Scientist: The target is the tail completion protein gp17 from Pseudoalteromonas: MINTAVTQILYQLSDEVYEREVPSNAILPALCYRPVTDRPNETLDLTGYREARYQISAVATNSTEAAALAKQLRNHLKHLAGAFEGINISLIKEENTTPDFSGDPNVYRSIIDFTFYYGEQP

The starting binder is a nanobody, numbered sequentially along its chain: QVQLQQSGGGLVQAGGSLRLSCAASGRTDGYPTMGWFRQAPGKEREFVGGINWLLGTTTYADSVRGRFTISRDDAKATVYLQMNSLKPEDTAVYYCATGLRFRISDDEGKYDIWGQGTQVTVSS

In silico complex, binder last:
């Protein structure tokens, strides 16, 4: 399942990885991921291949730290391909960034969308 | 592939100073942290200090705080360990290491790539 592969990849960078929301008592900095879409690739020769879009946030107590963690995330994912938890990732594409609209003055987020192009291993 | 090349060790009298170098080469852009460790004869490897490249922040083990300073030269992709007020108990093989983890860690298991080691000997 692609969600498990994404989790494995993010744990390479941090012990603090959360799905959907970072808990109020979490140790920062942390990574947070949210599935956006997961759809089939429309190429007939690649039946079983999929595209999963994830929103991944670098969450910190200050903007400099959030931006630095996000920079590392970008640098790591742009070179990443191979097998993760029975999933073969062929490419990870950065799509866009999203403005932080949190109301919490002590939490800073750098929010980036990525598309994971993948297939399940036989 | 990332590689780490160390230099700068040697013999020094107690109270003296040495500077160790750890030069990184290869694809380094995903490796935000560098740690320094040391291993004295018959002892386990212990954390000395570390730096986060992206933040410029440093941390040190209590035994060396105030005497050792970690710095970097981004143009040379090199991290330095400046060791002042050296004591005989600082005698060890010193290692630099880098890893994918964003936070500086005192756990050697969090580091993926290691330098070859540099002997430092402090005579009394």
């Amino acid at each position: 399942m692609i969600n498990t592969a994404v989790t494995q990849i993010l744990y390479q960078l941090s012990d603090e990885v959360y799905e959907r929301e970072v808990p109020s008592n979490a140790i920062l900095p942390a990574l947070c991921y949210r599935p956006v879409t997961d759809r089939p690739n429309e190429t007939l020769d690649l039946t079983g291949y999929r595209e999963a879009r994830y929103q991944i946030s670098a969450v910190a107590t200050n903007s400099t730290e959030a931006a630095a963690l996000a920079k590392q995330l970008r640098n790591h994912l742009k070179h990443l391909a191979g097998a993760f938890e029975g999933i073969n990732i062929s490419l990870i594409k950065e799509e866009n960034t999203t403005p932080d609209f949190s109301g919490d003055p002590n939490v800073y987020r750098s929010i980036i969308d990525f598309t994971f192009y993948y297939g399940e291993q036989p | 592939q990332v590689q780490l090349q160390q230099s700068g060790g040697g013999l020094v009298q107690a109270g003296g100073s040495l500077r160790l170098s750890c030069a990184a080469s290869g694809r380094t852009d995903g490796y935000p942290t560098m740690g320094w460790f040391r291993q004295a004869p018959g002892k386990e490897r212990e954390f000395v200090g570390g730096i986060n490249w992206l933040l410029g922040t440093t941390t040190y083990a209590d035994s060396v705080r105030g005497r050792f300073t970690i710095s970097r030269d981004d143009a040379k992709a090199t991290v330095y360990l400046q060791m002042n007020s050296l004591k005989p108990e600082d005698t060890a093989v010193y290692y630099c290491a880098t890893g994918l983890r964003f936070r500086i860690s005192d756990d050697e298991g969090k580091y993926d790539i290691w330098g070859q080691g540099t002997q430092v000997t402090v005579s009394s």

Colleague: All structures and outcomes here are computed predictions, and no binding has been measured.

Scientist: In the binder's CDR1, Asp29 packs against the target's Asn75, hydrogen bonds to its backbone and to His79, and forms a salt bridge with Lys78. Would p.Asp29Glu hurt binding?

Colleague: No, it's predicted to have no real effect, so the parent sequence stays. Glutamate keeps only the packing on Asn75, which suggests the other links are dispensable.

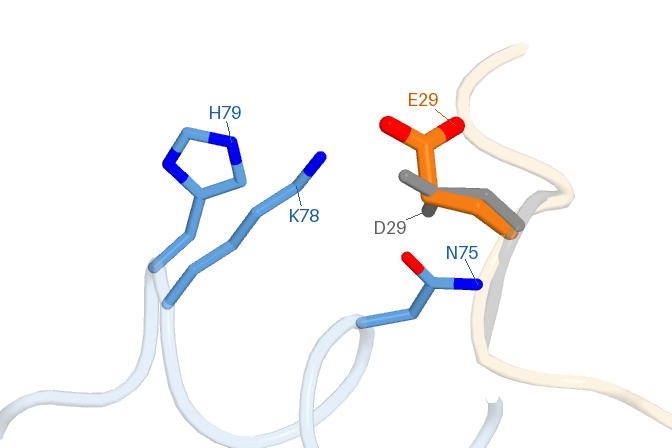
The binder's p.Asp29Glu near target Asn75, Lys78 and His79, with the old side chain gray, the new one orange and target residues blue. The close-ups each come from a single predicted structure, whose polar contacts are dashed; the text counts only contacts that most of the models share.

Scientist: Next is p.Pro32Gln+p.Arg101Ile+p.Phe102Ala. Pro32 in CDR1 rests on the target's Gln72. In CDR3, Arg101 hydrogen bonds to the backbone of target Tyr11 and Gln12, touches Leu13 and pairs with Asp15. Phe102 makes a backbone-to-backbone hydrogen bond with target Leu13 and packs against Pro29, Glu65, Ala68, Leu69 and Gln72. Is this variant at least as good as the parent sequence?

Colleague: No, it's predicted to fall far short, with no reliable binding pose. Losing a positive charge and a well-packed ring could both matter, but the three mutations can't be separated here.

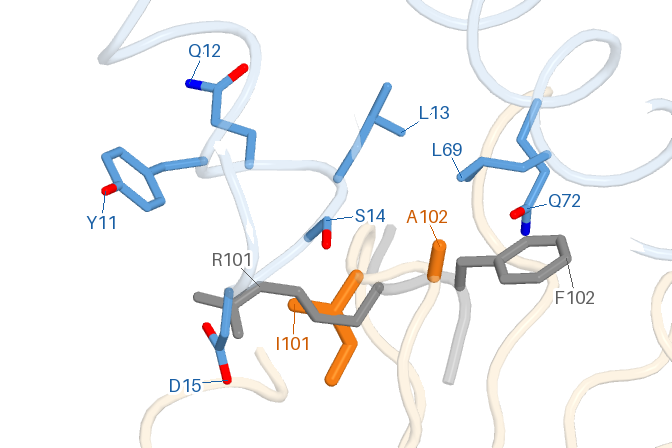
The binder's p.Arg101Ile and p.Phe102Ala near target Tyr11, Gln12, Leu13, Ser14, Asp15, Leu69 and Gln72.

Scientist: Gly30 in CDR1 only grazes the target's Gln72 and Asn75. After p.Gly30Ala, does the binder hold on more or less avidly?

Colleague: More avidly, by the prediction, so Ala30 joins the parent sequence. It gains a backbone hydrogen bond with Gln72 and packs on Asn75 and His76, although the binder's Asp29 loses its bond to His79. The methyl group probably fills a small gap against the helix and may steady the loop.

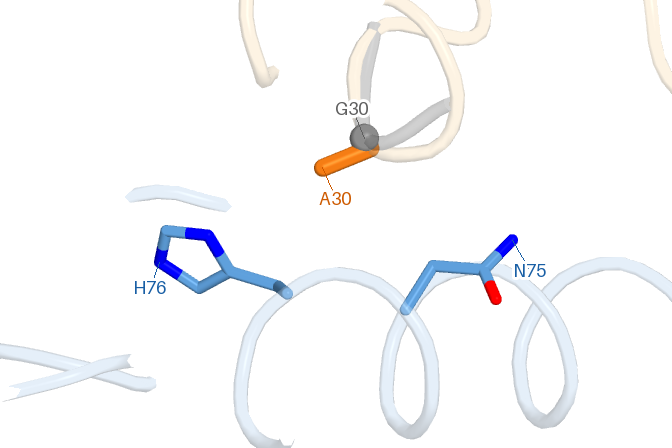
The binder's p.Gly30Ala beside target Asn75 and His76.

Scientist: The binder's Phe102 bonds to target Leu13 and now packs against Pro29, Glu65, Ala68 and Leu69. Does p.Phe102Val strengthen binding?

Colleague: No, predicted binding gets much weaker, and no dependable pose emerges. Valine is hydrophobic too, but presumably too short to span the space between the target's helix and its Pro29 loop.

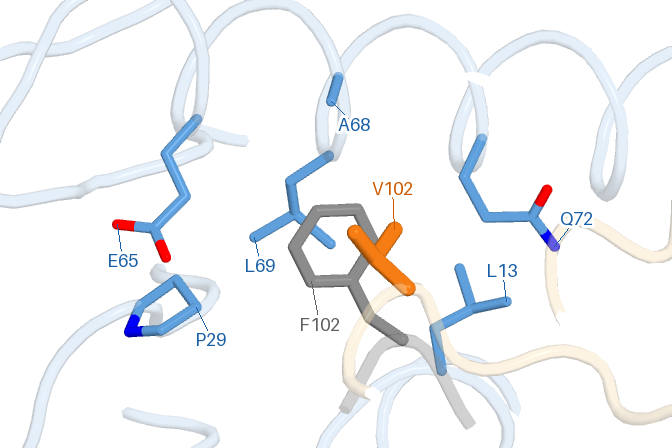
The binder's p.Phe102Val among target Leu13, Pro29, Glu65, Ala68, Leu69 and Gln72.

Scientist: Take p.Asp29Leu+p.Arg101Leu+p.Arg103Tyr. Asp29 engages the target's Asn75 and Lys78, Arg101 holds Tyr11 through Leu13 and Asp15, and Arg103 in CDR3 brushes Ile27, Leu28 and Pro29. Would that hurt?

Colleague: Yes, it's predicted to hurt badly, leaving the binder without a clear placement. Leucine can't form either salt bridge, which may contribute, though no single mutation can be blamed.

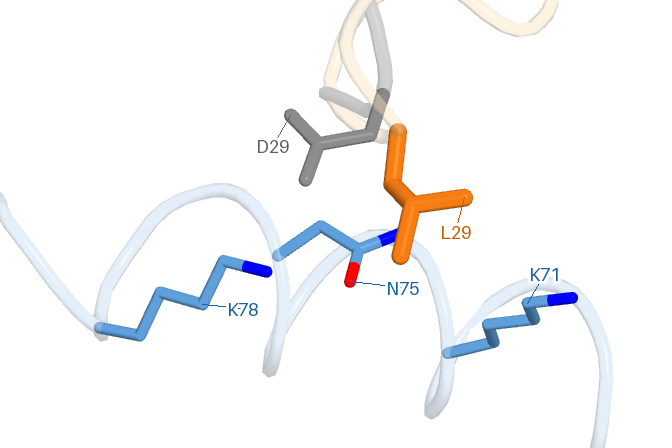
The binder's p.Asp29Leu, overlaid on the parent sequence's pose, near target Lys71, Asn75 and Lys78.

Scientist: The binder's Pro32 lies against target Gln72. I need something at least as good as the parent sequence. Does p.Pro32Val clear that bar?

Colleague: Yes, it's predicted to surpass it, and Val32 is carried forward. Valine packs on the same Gln72, so the contacts don't explain the gain. Removing proline's backbone constraint may let CDR1 settle better.

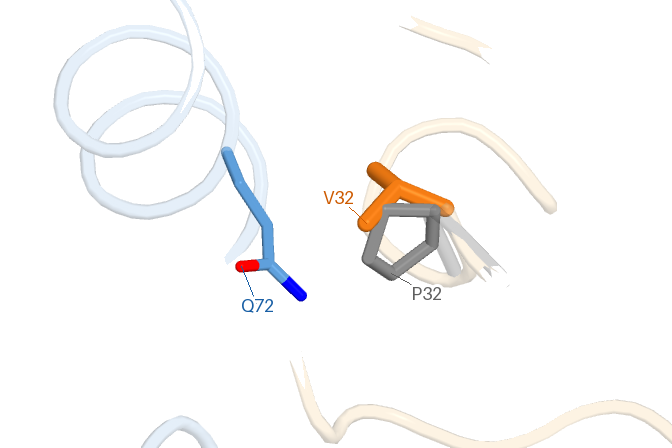
The binder's p.Pro32Val beside target Gln72.

Scientist: Back to the binder's Phe102, set among target Leu13, Pro29, Glu65, Ala68 and Leu69. Is binding more or less avid after p.Phe102Ser?

Colleague: Far less avid, the prediction says, with no trustworthy pose. Small, polar serine probably leaves that largely hydrophobic pocket empty.

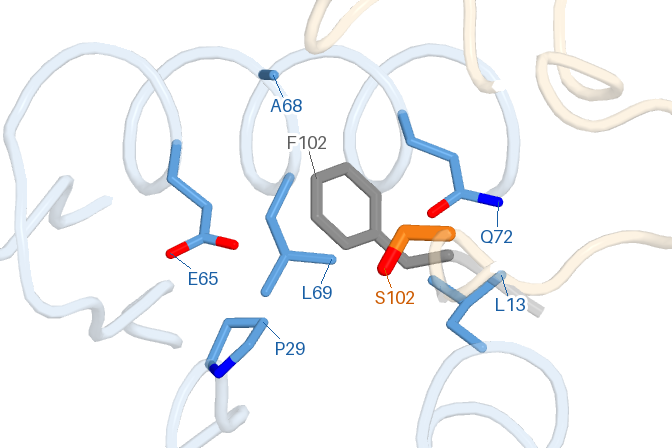
The binder's p.Phe102Ser, overlaid on the parent sequence's pose, among target Leu13, Pro29, Glu65, Ala68, Leu69 and Gln72.

Scientist: Met34 in CDR1 has no lasting contact with the target. Does p.Met34Val strengthen binding?

Colleague: No, predicted binding stays about the same, and we keep methionine. Valine doesn't engage the target either.

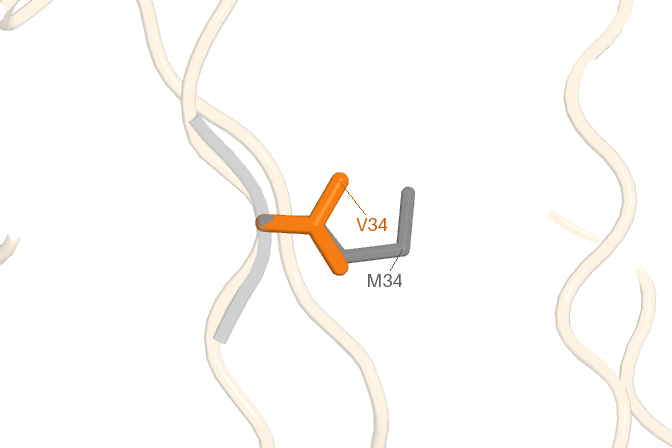
The binder's p.Met34Val, with no target residue close enough to draw.

Scientist: With Ala30 and Val32 in place, the binder's Asp29 still contacts target Asn75 and Lys78. Would p.Asp29Glu hurt in this setting?

Colleague: No, likely no real effect, and aspartate stays. Modelled glutamate keeps the packing and backbone hydrogen bond with Asn75 but loses the Lys78 salt bridge, so that pairing again looks optional.

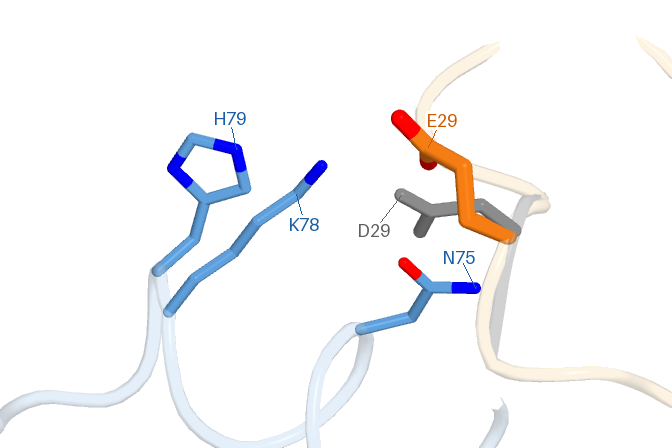
The binder's p.Asp29Glu near target Asn75, Lys78 and His79.

Scientist: The binder's Phe102 still meets target Leu13, Pro29, Glu65, Ala68 and Leu69. Does p.Phe102Val measure up to the parent sequence now that it carries Val32?

Colleague: No, it's predicted to fall far short, again without a credible pose. The improved CDR1 apparently can't compensate for losing the ring.

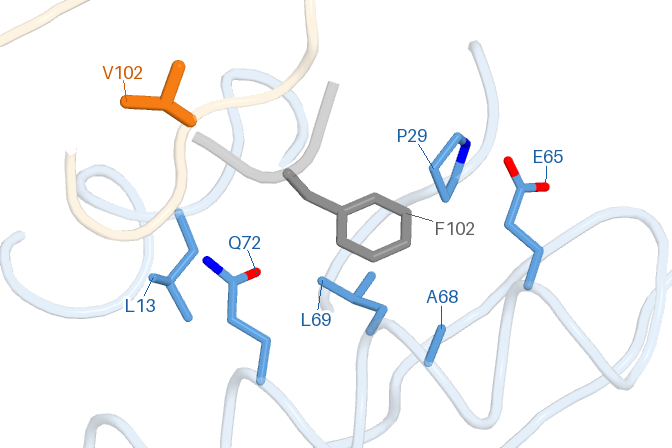
The binder's p.Phe102Val, overlaid on the parent sequence's pose, among target Leu13, Pro29, Glu65, Ala68, Leu69 and Gln72.

Scientist: And p.Phe102Trp, starting from those same contacts? More or less avid?

Colleague: Apparently neither; predicted binding looks unchanged, so phenylalanine stays. Tryptophan keeps the Leu13 backbone bond and the packing on Glu65, Ala68 and Leu69. It adds a hydrogen bond to Glu65 and trades Pro29 for Gln72. Elsewhere, the binder's Arg103 gains a bond to the target's Leu28 backbone, while its Leu55 loses Ala68 and its Arg101 loses Tyr11. A large aromatic seems to suit this pocket, with gains and losses perhaps cancelling.

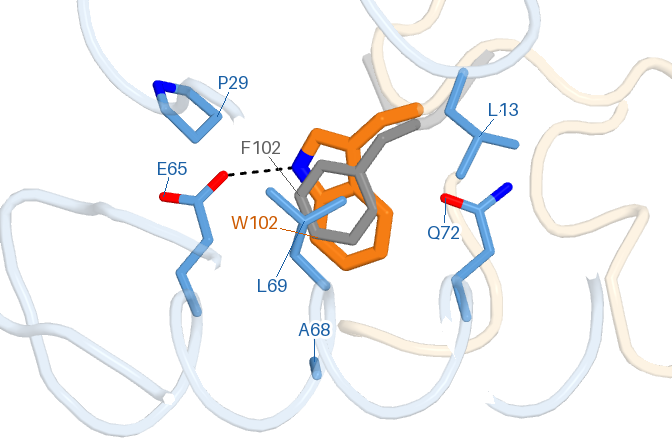
The binder's p.Phe102Trp among target Leu13, Pro29, Glu65, Ala68, Leu69 and Gln72.

Scientist: The binder's Asp29 packs on target Asn75, bonds to its backbone and pairs with Lys78. Does p.Asp29Thr strengthen binding?

Colleague: No, predicted binding gets weaker. Only the Asn75 packing survives. Glutamate was once reduced to that same contact without penalty, so the lost bonds aren't a full explanation. A negative charge near Lys78 may help even without a direct salt bridge.

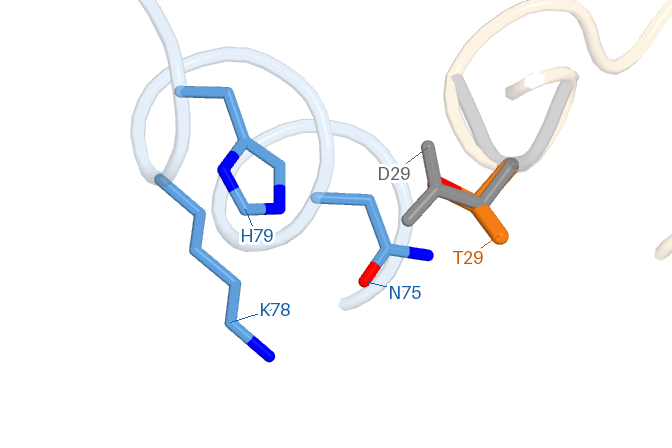
The binder's p.Asp29Thr near target Asn75, Lys78 and His79.

Scientist: Consider p.Ala30Ser+p.Val32Gln+p.Leu55Thr. Ala30 contacts the target's Gln72, Asn75 and His76, Val32 rests on Gln72, and Leu55 in CDR2 covers Thr64, Glu65 and Ala68. Would this hurt?

Colleague: Yes, it's predicted to hurt a great deal. Ser30 packs on and hydrogen bonds to His76 but loses Gln72 and Asn75. Gln32 still touches Gln72, while Thr55 only skims Ala68. The binder's Arg27 also leaves His79, although its Arg103 gains a bond to the Leu28 backbone. Together, these polar replacements probably loosen packing along the helix, but their shares are unknown.

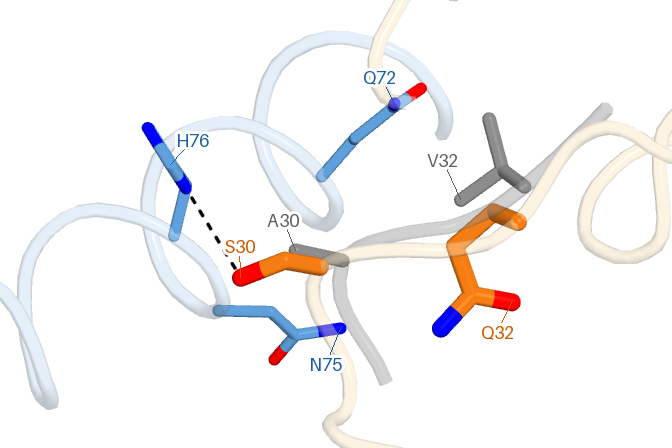
The binder's p.Ala30Ser and p.Val32Gln near target Gln72, Asn75 and His76.

Scientist: The binder's Leu55 sits on target Thr64, Glu65 and Ala68. Does p.Leu55Phe at least match the parent sequence?

Colleague: No, it's predicted to fall short. Phenylalanine touches the same three residues, so the contacts give no reason. Its rigid ring may fit this end of the helix less comfortably.

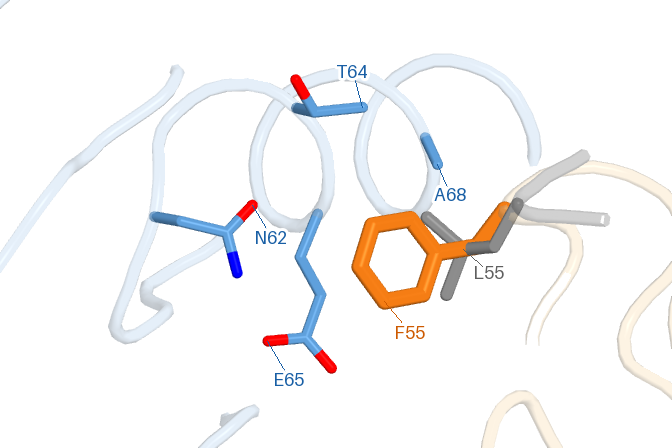
The binder's p.Leu55Phe near target Asn62, Thr64, Glu65 and Ala68.

Scientist: What about p.Trp53Thr+p.Arg101Lys+p.Asp112Leu? Trp53 in CDR2 and Asp112 in CDR3 make no persistent target contact, while Arg101 engages the target's Tyr11, Gln12, Leu13 and Asp15. More or less avid?

Colleague: More avid, according to the prediction, and all three enter the parent sequence. Lys101 keeps the Tyr11 backbone bond and the Asp15 salt bridge but gives up Gln12 and Leu13. Thr53 and Leu112 don't engage the target. The contacts therefore don't explain the gain. Loop shape might, but no one mutation can take the credit.

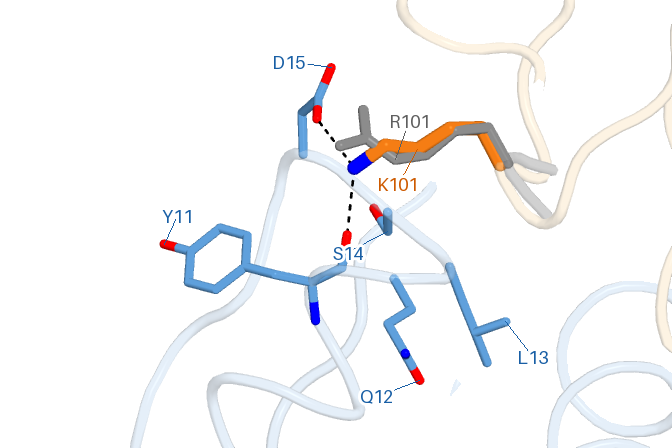
The binder's p.Arg101Lys near target Tyr11, Gln12, Leu13, Ser14 and Asp15.

Scientist: Lys110 in CDR3 also forms a salt bridge with target Asp15. Does p.Lys110Asn strengthen binding?

Colleague: No, predicted binding stays about the same, so lysine remains. Asparagine makes no stable contact, and the binder's Lys101 may be partner enough for Asp15.

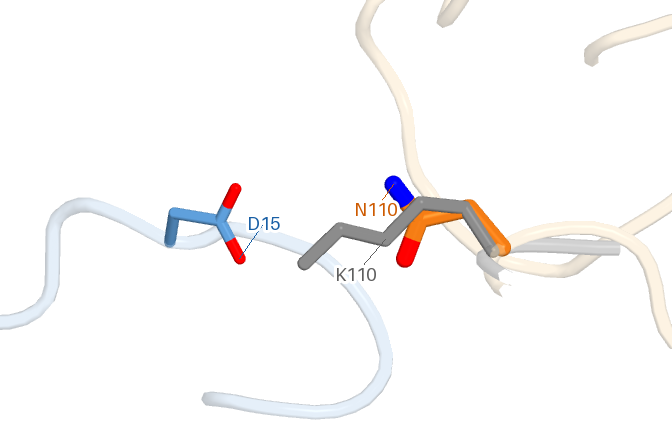
The binder's p.Lys110Asn near target Asp15.

Scientist: Which design is best overall?

Colleague: The one carrying p.Gly30Ala+p.Pro32Val+p.Trp53Thr+p.Arg101Lys+p.Asp112Leu, which has a confidently modelled interface and is predicted to bind far better than the start: QVQLQQSGGGLVQAGGSLRLSCAASGRTDAYVTMGWFRQAPGKEREFVGGINTLLGTTTYADSVRGRFTISRDDAKATVYLQMNSLKPEDTAVYYCATGLKFRISDDEGKYLIWGQGTQVTVSS

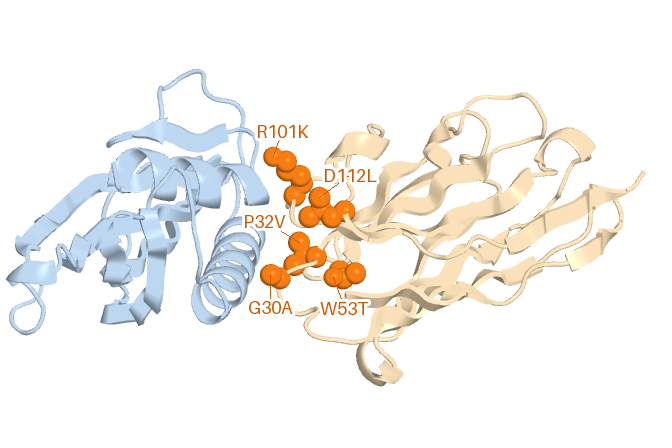
The final complex, with the target pale blue, the binder pale orange and side chains that differ from the start as orange spheres.

Scientist: So what does this target want from a binder?

Colleague: The predictions favor a large aromatic at binder position 102, phenylalanine or tryptophan, lodged by the target's Leu13, Glu65, Ala68 and Leu69. Beside it, they appear to favor a positive charge at 101 facing Asp15, though that charge was only removed alongside other mutations. The one at 110 looks optional.

Along the target's helix from Thr64 to His79, they favor compact nonpolar side chains, with alanine at binder position 30, valine at 32 and leucine at 55, plus an acidic residue at 29. The binder's Leu54 and Leu100 also pack on this helix but were never varied.

They argue against threonine at 29, phenylalanine at 55, making 30, 32 and 55 polar together and, most clearly, a small side chain at 102.